# Mutating a nanobody against a DUF7674 domain-containing protein

The target was a DUF7674 domain-containing protein from Desulfosporosinus acidiphilus.

Target sequence: MNSFVVNLLKSHGNEELKNRIFSFYEGMATSDDDDIRNVLQVTLLEYLGDDKEILNTAYRYMGIYTKRQSDEIERFLGRK

Starting nanobody binder (both chains are numbered sequentially): QVQLVESGGGLVQAGGTLKLSCAASGSTKGIIAMAWYRQAPGKQRELVASIFIPGRIKYADSVKGRFTISKDNAENTLYLRMNSLKPEDTAVYYCKALKRIRHPLEFYWGQGTQVTVSS

Modelled complex:
């Protein structure tokens, strides 16, 4: 999953698929289920921050709650 | 609210070993990551190692192969075993915790423990 999203973000085009994926992330980010938010934060967003350019690209597609949670992960790790 | 208490610092000769501990207490349910930071005199605080729960362990390049981060799940205690210590490792070492992000900025810091490496 994580490498697929990174490779997709590197590619030109596929804007509809990119938007669908990050809309799904936003649904996870706003979920009241602790386990769903944990998967987003610990697995998906933590991995996405490995490459600053990829994260900057992803930022263009993120909803506001996904952005906030990504920012907190990056601040925790000292990368922001 | 989470309390973090570091211990295990001290004075050690270059090439020596220390093991730092960070005991977490209070409302520890929901901690999803912990980390060690350090701050040398006149420098900004820098990440040394991090562990996500479950997930990945990461190290600063300057400590890879010499330092090992681990966590005791039963005791909510984070460890940093530091081998082959160098004078440039001299710093105050801080424990940091990230509690599940529902309200932004739930970071917790310990008070720090001094590590001094003499040549």
């Amino acid at each position: 999953m994580n490498s697929f999203v990174v490779n997709l973000l590197k590619s030109h085009g596929n804007e509809e698929l990119k938007n669908r994926i990050f809309s799904f992330y936003e649904g996870m980010a706003t979920s009241d289920d602790d386990d769903i938010r944990n998967v987003l934060q610990v697995t998906l967003l933590e991995y996405l921050g490995d490459d600053k350019e990829i994260l900057n690209t992803a930022y263009r597609y993120m909803g506001i709650y996904t952005k906030r949670q990504s920012d907190e992960i990056e601040r925790f790790l000292g990368r922001k | 609210q989470v309390q973090l208490v570091e211990s295990g610092g001290g004075l050690v000769q270059a090439g020596g070993t220390l093991k730092l501990s960070c005991a977490a207490s209070g409302s520890t349910k929901g901690i999803i990551a912990m980390a060690w930071y350090r701050q040398a005199p006149g420098k900004q605080r820098e990440l040394v190692a991090s562990i996500f729960i479950p997930g990945r362990i990461k190290y600063a390049d300057s400590v890879k192969g010499r330092f090992t981060i681990s966590k005791d799940n039963a005791e909510n205690t984070l460890y940093l075993r530091m081998n082959s210590l160098k004078p440039e490792d001299t710093a105050v070492y801080y424990c940091k915790a990230l509690k599940r992000i529902r309200h932004p900025l739930e970071f917790y810091w310990g008070q720090g423990t001094q590590v001094t490496v003499s040549s």

Every structure and binding outcome here came from computation rather than experiment.

1. Here the binder mutations A to V at position 33, S to Y at position 50 and L to K at position 98 sharply lowered predicted binding. A33 in CDR1 and L98 in CDR3 had rested against target F76, while S50 in CDR2 had grazed target L77. This candidate could not be placed reliably on the target. Extra bulk or charge may have disrupted that hydrophobic patch, and the starting design was kept.

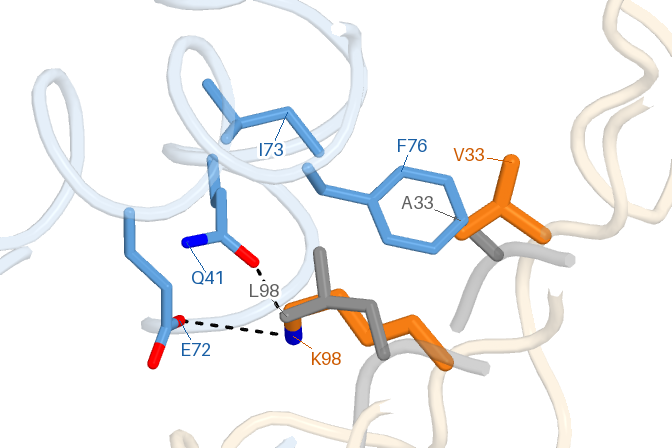
Binder mutations L to K at position 98 and A to V at position 33 near target Q41, E72, I73 and F76, with old side chains gray, new ones orange and target residues blue. These views use one predicted model apiece and draw its polar contacts as dashes; some don't hold up in repeat predictions, and the text doesn't count them.

2. When the binder carried R to Y at position 102, its predicted affinity held about steady. In CDR3, R102 had formed a salt bridge with target D32 but sat near the like charge of target R37. Y102 packed against R37 instead. Losing an attraction and a repulsion together may have evened out, and the mutation was not adopted.

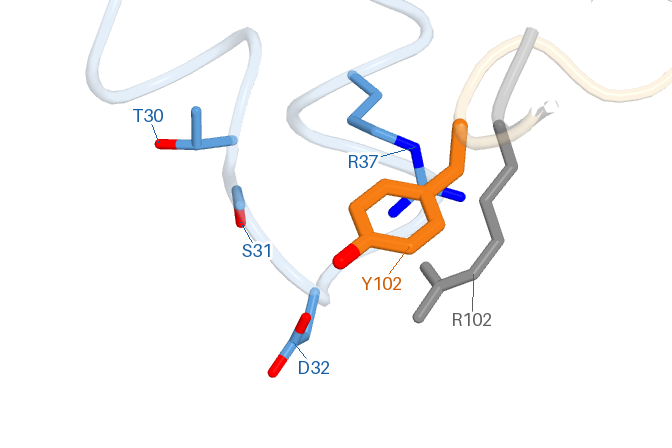
R to Y at position 102, with target T30, S31, D32 and R37.

3. With F to N at position 107, the binder was expected to bind much more tightly. In CDR3, F107 had only brushed target E72, whereas N107 hydrogen-bonded to it and packed against target F76. A small amide probably suited the acidic neighbor better than a nonpolar ring. Binder L98 also reached target I73, and binder R100 and H103 gained hydrogen bonds. This became the best design so far.

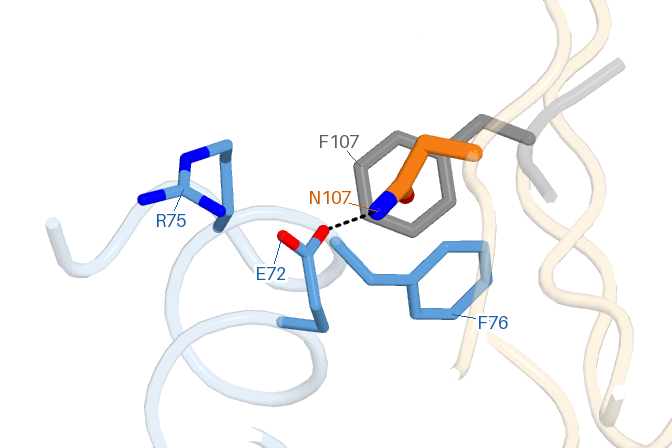
F to N at position 107, with target E72, R75 and F76.

4. For binding to the target, combining A to G at position 33, R to Q at position 100 and H to Y at position 103 was predicted to be harmful. G33 nearly lost touch with target F76. In CDR3, Q100 hydrogen-bonded to target R37 and the D34 backbone but lacked arginine's salt bridge to D34. Y103 left histidine's site at target A29, T30, Y65 and Q69 for R68. Any of these losses could have mattered, and the candidate was dropped.

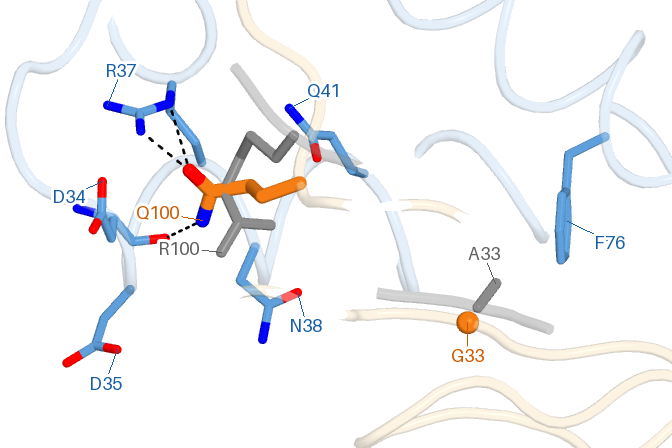
R to Q at position 100 and A to G at position 33, with target D34, R37, N38, Q41 and F76.

5. With R to Q at position 100, R to G at position 102 and H to Y at position 103 in place, predicted binding fell. The salt bridge to target D34 disappeared again, and G102 lacked the backbone hydrogen bond that R102 had by now made to target R37. Y103 packed only against target Q69. CDR3 seemed less well anchored, and none of the mutations was kept.

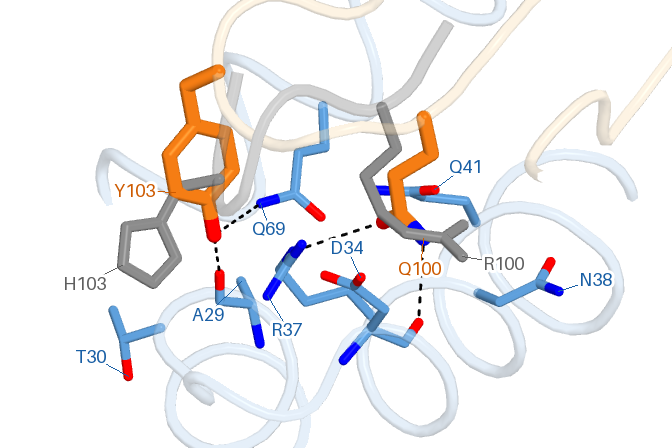
R to Q at position 100 and H to Y at position 103, with target A29, T30, D34, R37 and Q69.

6. The candidate with A to G at position 33, I to N at position 53 and R to Q at position 100 bound more weakly in the model than the best design so far. In CDR2, I53 had skimmed target N38 and V42, but N53 found no lasting partner. G33 loosened contact with target F76. Q100 hydrogen-bonded to target R37, N38 and Q41, apparently too little to offset these losses and the missing D34 salt bridge. The candidate was set aside.

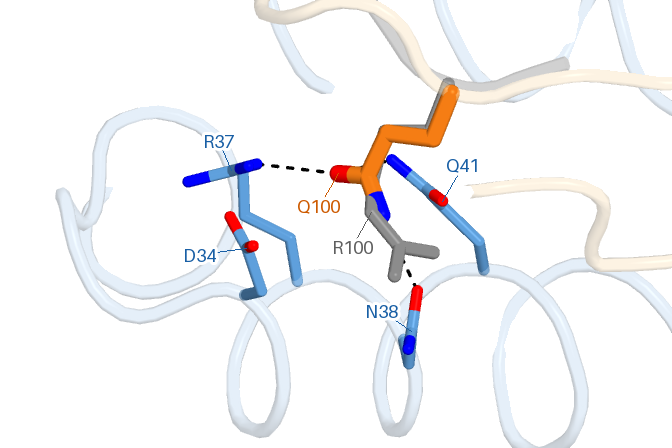
R to Q at position 100, with target D34, R37, N38 and Q41.

7. Here I to F at position 32, L to M at position 98 and N to Y at position 107 greatly lowered predicted binding. In CDR1, F32 added target Q41 to isoleucine's contact with V42, and M98 preserved the packing on target I73 and F76. Y107, however, lost asparagine's hold on target E72 and F76. The return of a ring there was a plausible, though untested, cause, and the candidate was discarded.

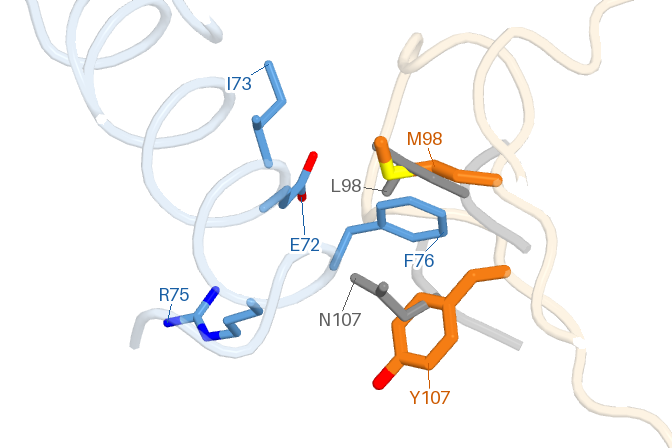
N to Y at position 107 and L to M at position 98, with target E72, I73, R75 and F76.

8. When the binder carried R to K at position 100, H to F at position 103 and N to R at position 107, its predicted affinity fell steeply. K100 kept the charge but not arginine's bonds to target D34, N38 and Q41. F103 moved from the T30 and Y65 site to target R68. R107 formed a salt bridge with target E72, but approached the positive R75 and left F76. Charge alone seemed a poor substitute for fit, and nothing was carried forward.

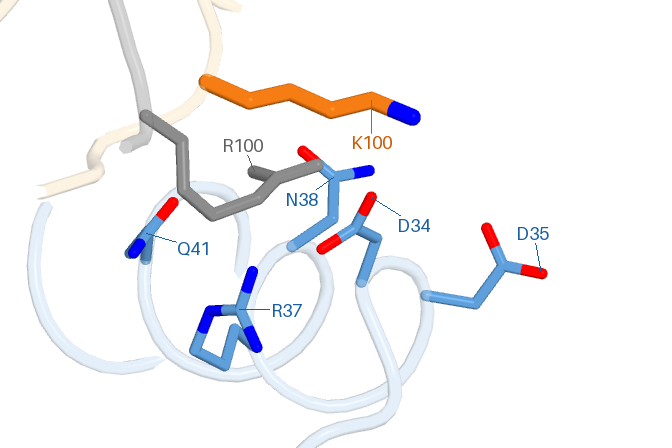
R to K at position 100, with target D34, D35, R37, N38 and Q41.

9. With L to M at position 105, the binder was expected to bind less tightly. Both CDR3 side chains packed against target Q41, Q69, E72 and I73, and M105 even added a backbone hydrogen bond to E72. Elsewhere contacts were both gained and lost, so they offered no clear explanation. Branched leucine may have fitted better than flexible methionine, and it stayed.

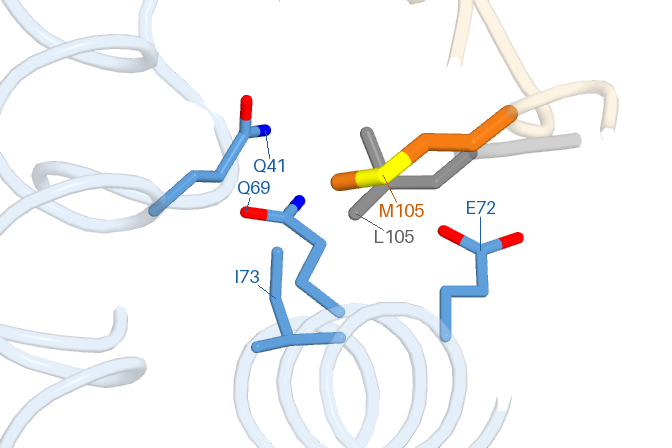
L to M at position 105, with target Q41, Q69, E72 and I73.

10. For binding to the target, combining P to S at position 54, H to Y at position 103 and P to G at position 104 was predicted to be beneficial. S54 and G104, like the prolines before them, made little contact. Y103 this time held histidine's site on target T30, Y65 and Q69, perhaps because the neighboring glycine freed the loop. Binder I53 gained packing on target V42, while binder R100 lost its salt bridge to D34. The three mutations together gave the new best design so far.

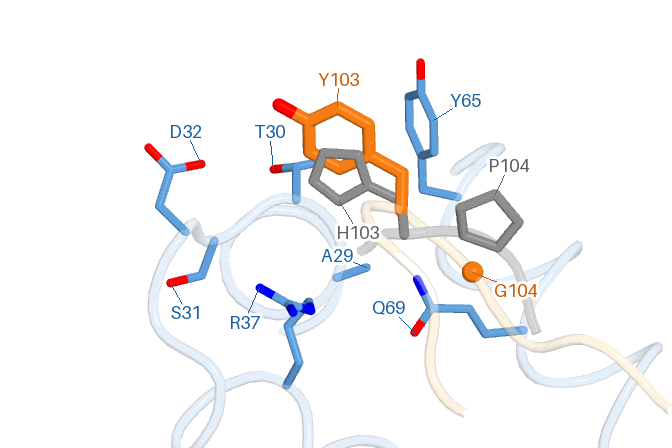
H to Y at position 103 and P to G at position 104, with target A29, T30, Y65 and Q69.

11. With A to G at position 33, I to N at position 53 and R to Q at position 100 in place, predicted binding rose. G33 again withdrew from target F76, but N53 now traded packing on target V42 for a hydrogen bond to N38. Q100 hydrogen-bonded to target Q41 and the D34 backbone, with no charge to repel R37. The same mutations had hurt in candidate 6, so context mattered, possibly because arginine now had no salt bridge to lose. All three were carried forward.

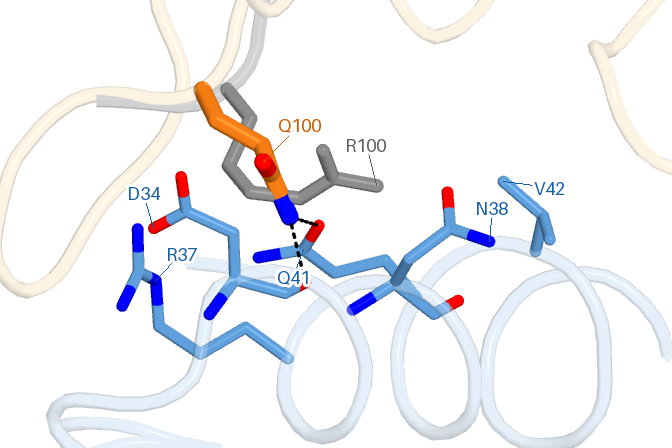
R to Q at position 100, with target D34, R37, N38, Q41 and V42.

12. The candidate with L to K at position 98 bound far more weakly in the model than the best design so far. L98 had lain against target I73 and F76, and with K98 no dependable bound arrangement emerged. Burying a charge against these nonpolar side chains was probably costly, which may also have explained candidate 1. Leucine was retained.

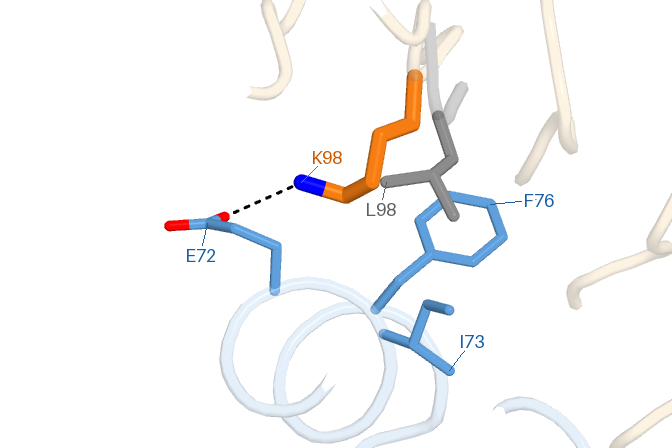
L to K at position 98, with target E72, I73 and F76.

13. Here I to V at position 101 kept predicted binding roughly steady. Both CDR3 side chains only grazed target R37, so removing a methyl group probably sacrificed little. The best design so far kept I101.

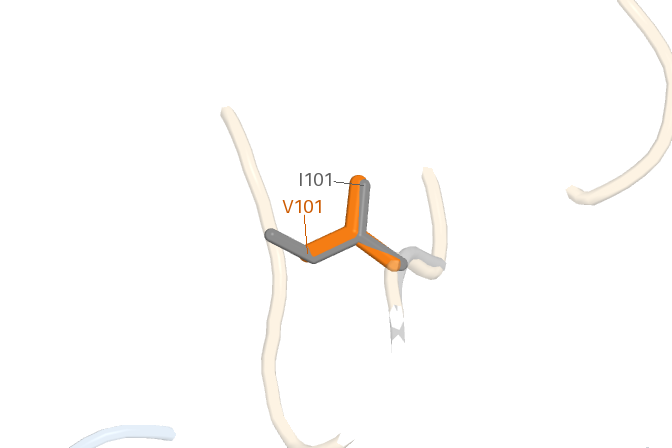
I to V at position 101, with no target residue close enough to draw.

14. When the binder carried G to S at position 30, its predicted affinity hardly moved. Neither residue at this CDR1 position made sustained contact with the target, leaving the new hydroxyl without a partner there. G30 remained.

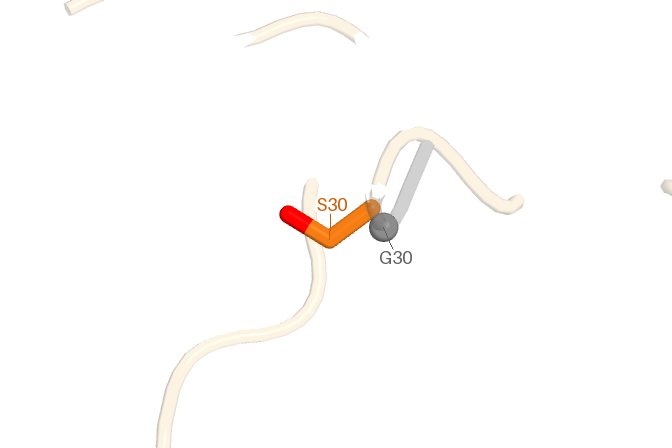
G to S at position 30, with no target residue near enough to show.

15. With F to L at position 52, S to H at position 54 and R to K at position 102, the binder was expected to bind about as tightly. In CDR2, L52 kept phenylalanine's contacts with target E46 and F76 but lost V42 and L77. H54 touched target V42 as serine had, and position 102 stayed clear of the target. New packing between binder S50 and target F76 may have compensated. The candidate was not adopted.

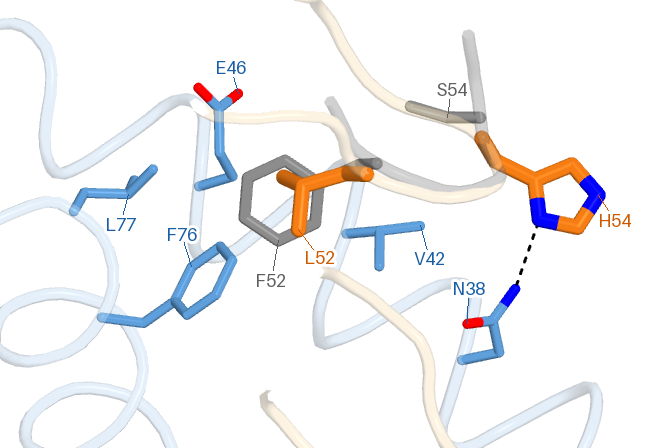
F to L at position 52 and S to H at position 54, with target N38, V42, E46, F76 and L77.

16. For binding to the target, combining G to A at position 33, N to I at position 53 and N to Q at position 107 was predicted to be harmful. A33 regained target F76, and Q107 preserved the hydrogen bonds to target E72 while also reaching R75. I53 gave up the hydrogen bond to target N38. That was the clearest loss, although the longer Q107 could also have contributed. The best design so far stood.

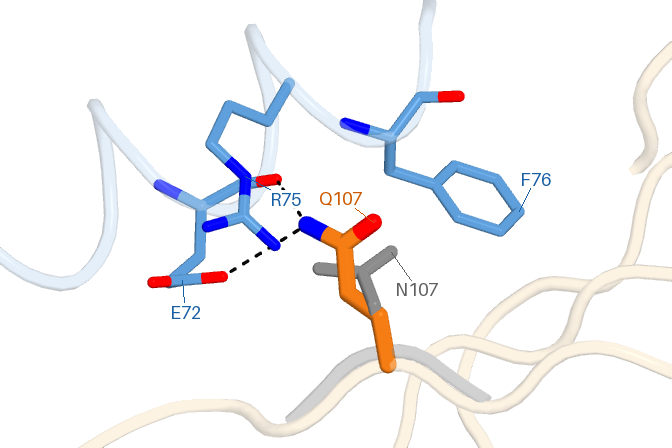
N to Q at position 107, with target E72, R75 and F76.

17. With K to R at position 58 in place, predicted binding stayed about level. Both CDR2 residues formed salt bridges with target E46 and D50 and lay near the positive R79. The shared charge probably mattered more than arginine's added packing on target L77, and K58 was kept.

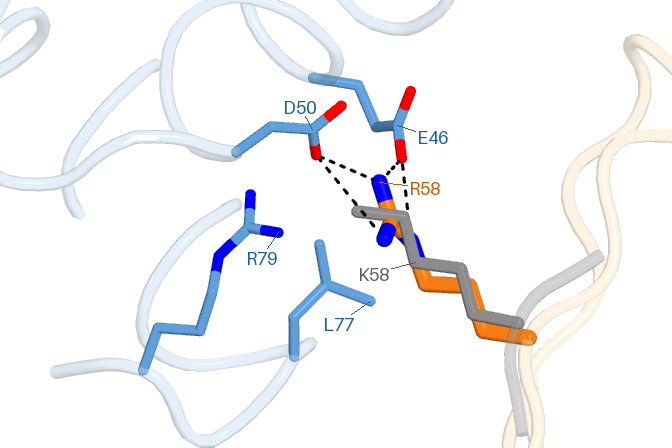
K to R at position 58, with target E46, D50, L77 and R79.

18. The candidate with I to F at position 32, N to K at position 53 and Y to S at position 103 bound more weakly in the model than the best design so far. F32 extended to target I73, but K53 lost the hydrogen bond to target N38, and small S103 let go of target T30, Y65 and Q69. Binder R56 also lost its salt bridge to target E46. These losses apparently outweighed the gains, and the candidate was dropped.

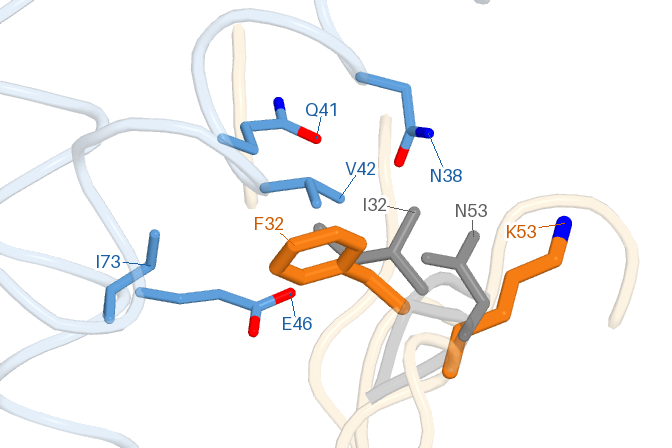
I to F at position 32 and N to K at position 53, with target N38, Q41, V42, E46 and I73.

19. Here A to T at position 35, K to Y at position 96 and R to D at position 102 sharply lowered predicted binding. T35 and Y96 still packed against target F76, but lysine's hydrogen bond to the target R75 backbone vanished. D102, like R102, stayed off the target. Binder N107 lost its contacts with target F76 and the E72 backbone, suggesting crowding around F76. The mutations were discarded.

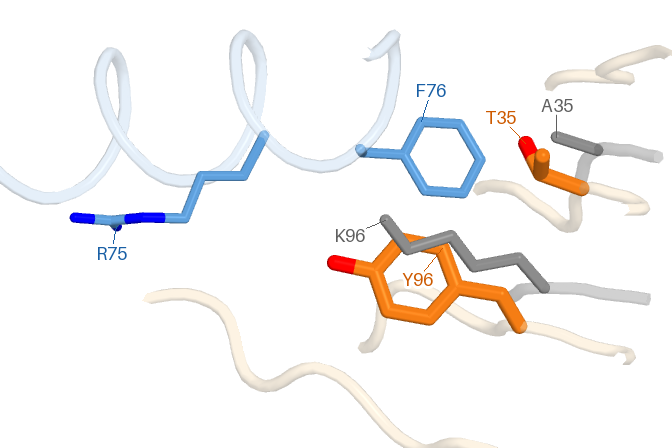
K to Y at position 96 and A to T at position 35, with target R75 and F76.

The best design overall was candidate 11, predicted to bind far more tightly than the start. It carried the new residues G33, N53, S54, Q100, Y103, G104 and N107.

Final sequence: QVQLVESGGGLVQAGGTLKLSCAASGSTKGIIGMAWYRQAPGKQRELVASIFNSGRIKYADSVKGRFTISKDNAENTLYLRMNSLKPEDTAVYYCKALKQIRYGLENYWGQGTQVTVSS

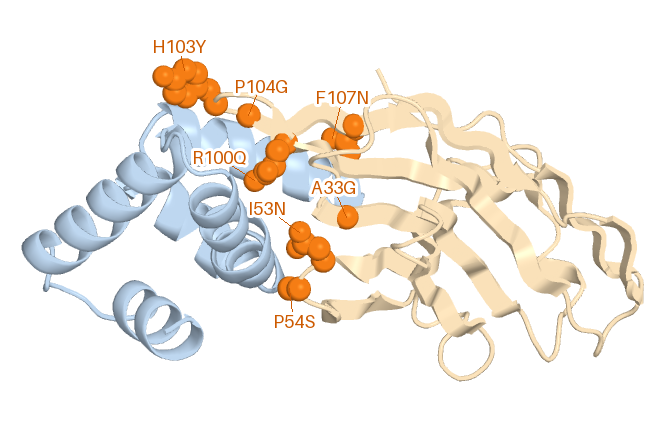
The final complex, with the target pale blue, the binder pale orange and side chains that differ from the start as orange spheres.

The predictions favored a close, largely nonpolar fit around target I73, F76 and L77. Binder A35, L47, F52, L98 and L105 supplied it, while framework Y37 and CDR3 K96 hydrogen-bonded to the nearby target backbone. Binder I32 covered target Q41 and V42.

Around that core, the predictions favored matched polar partners. Asparagine at binder position 107, facing target E72, was the only mutation shown to help alone. Positive side chains at binder positions 56 and 58 met target E46 and D50. Binder N53 and Q100 bonded to target N38 and Q41, and Y103 lay against target T30 and Y65, but these helped only within combinations, once both prolines had been replaced.

The predictions argued against lysine at binder position 98 and methionine at 105, and less directly against rings at 107, a small residue at 103 and added bulk around target F76. The single mutations at binder positions 30, 101 and 102 made little predicted difference.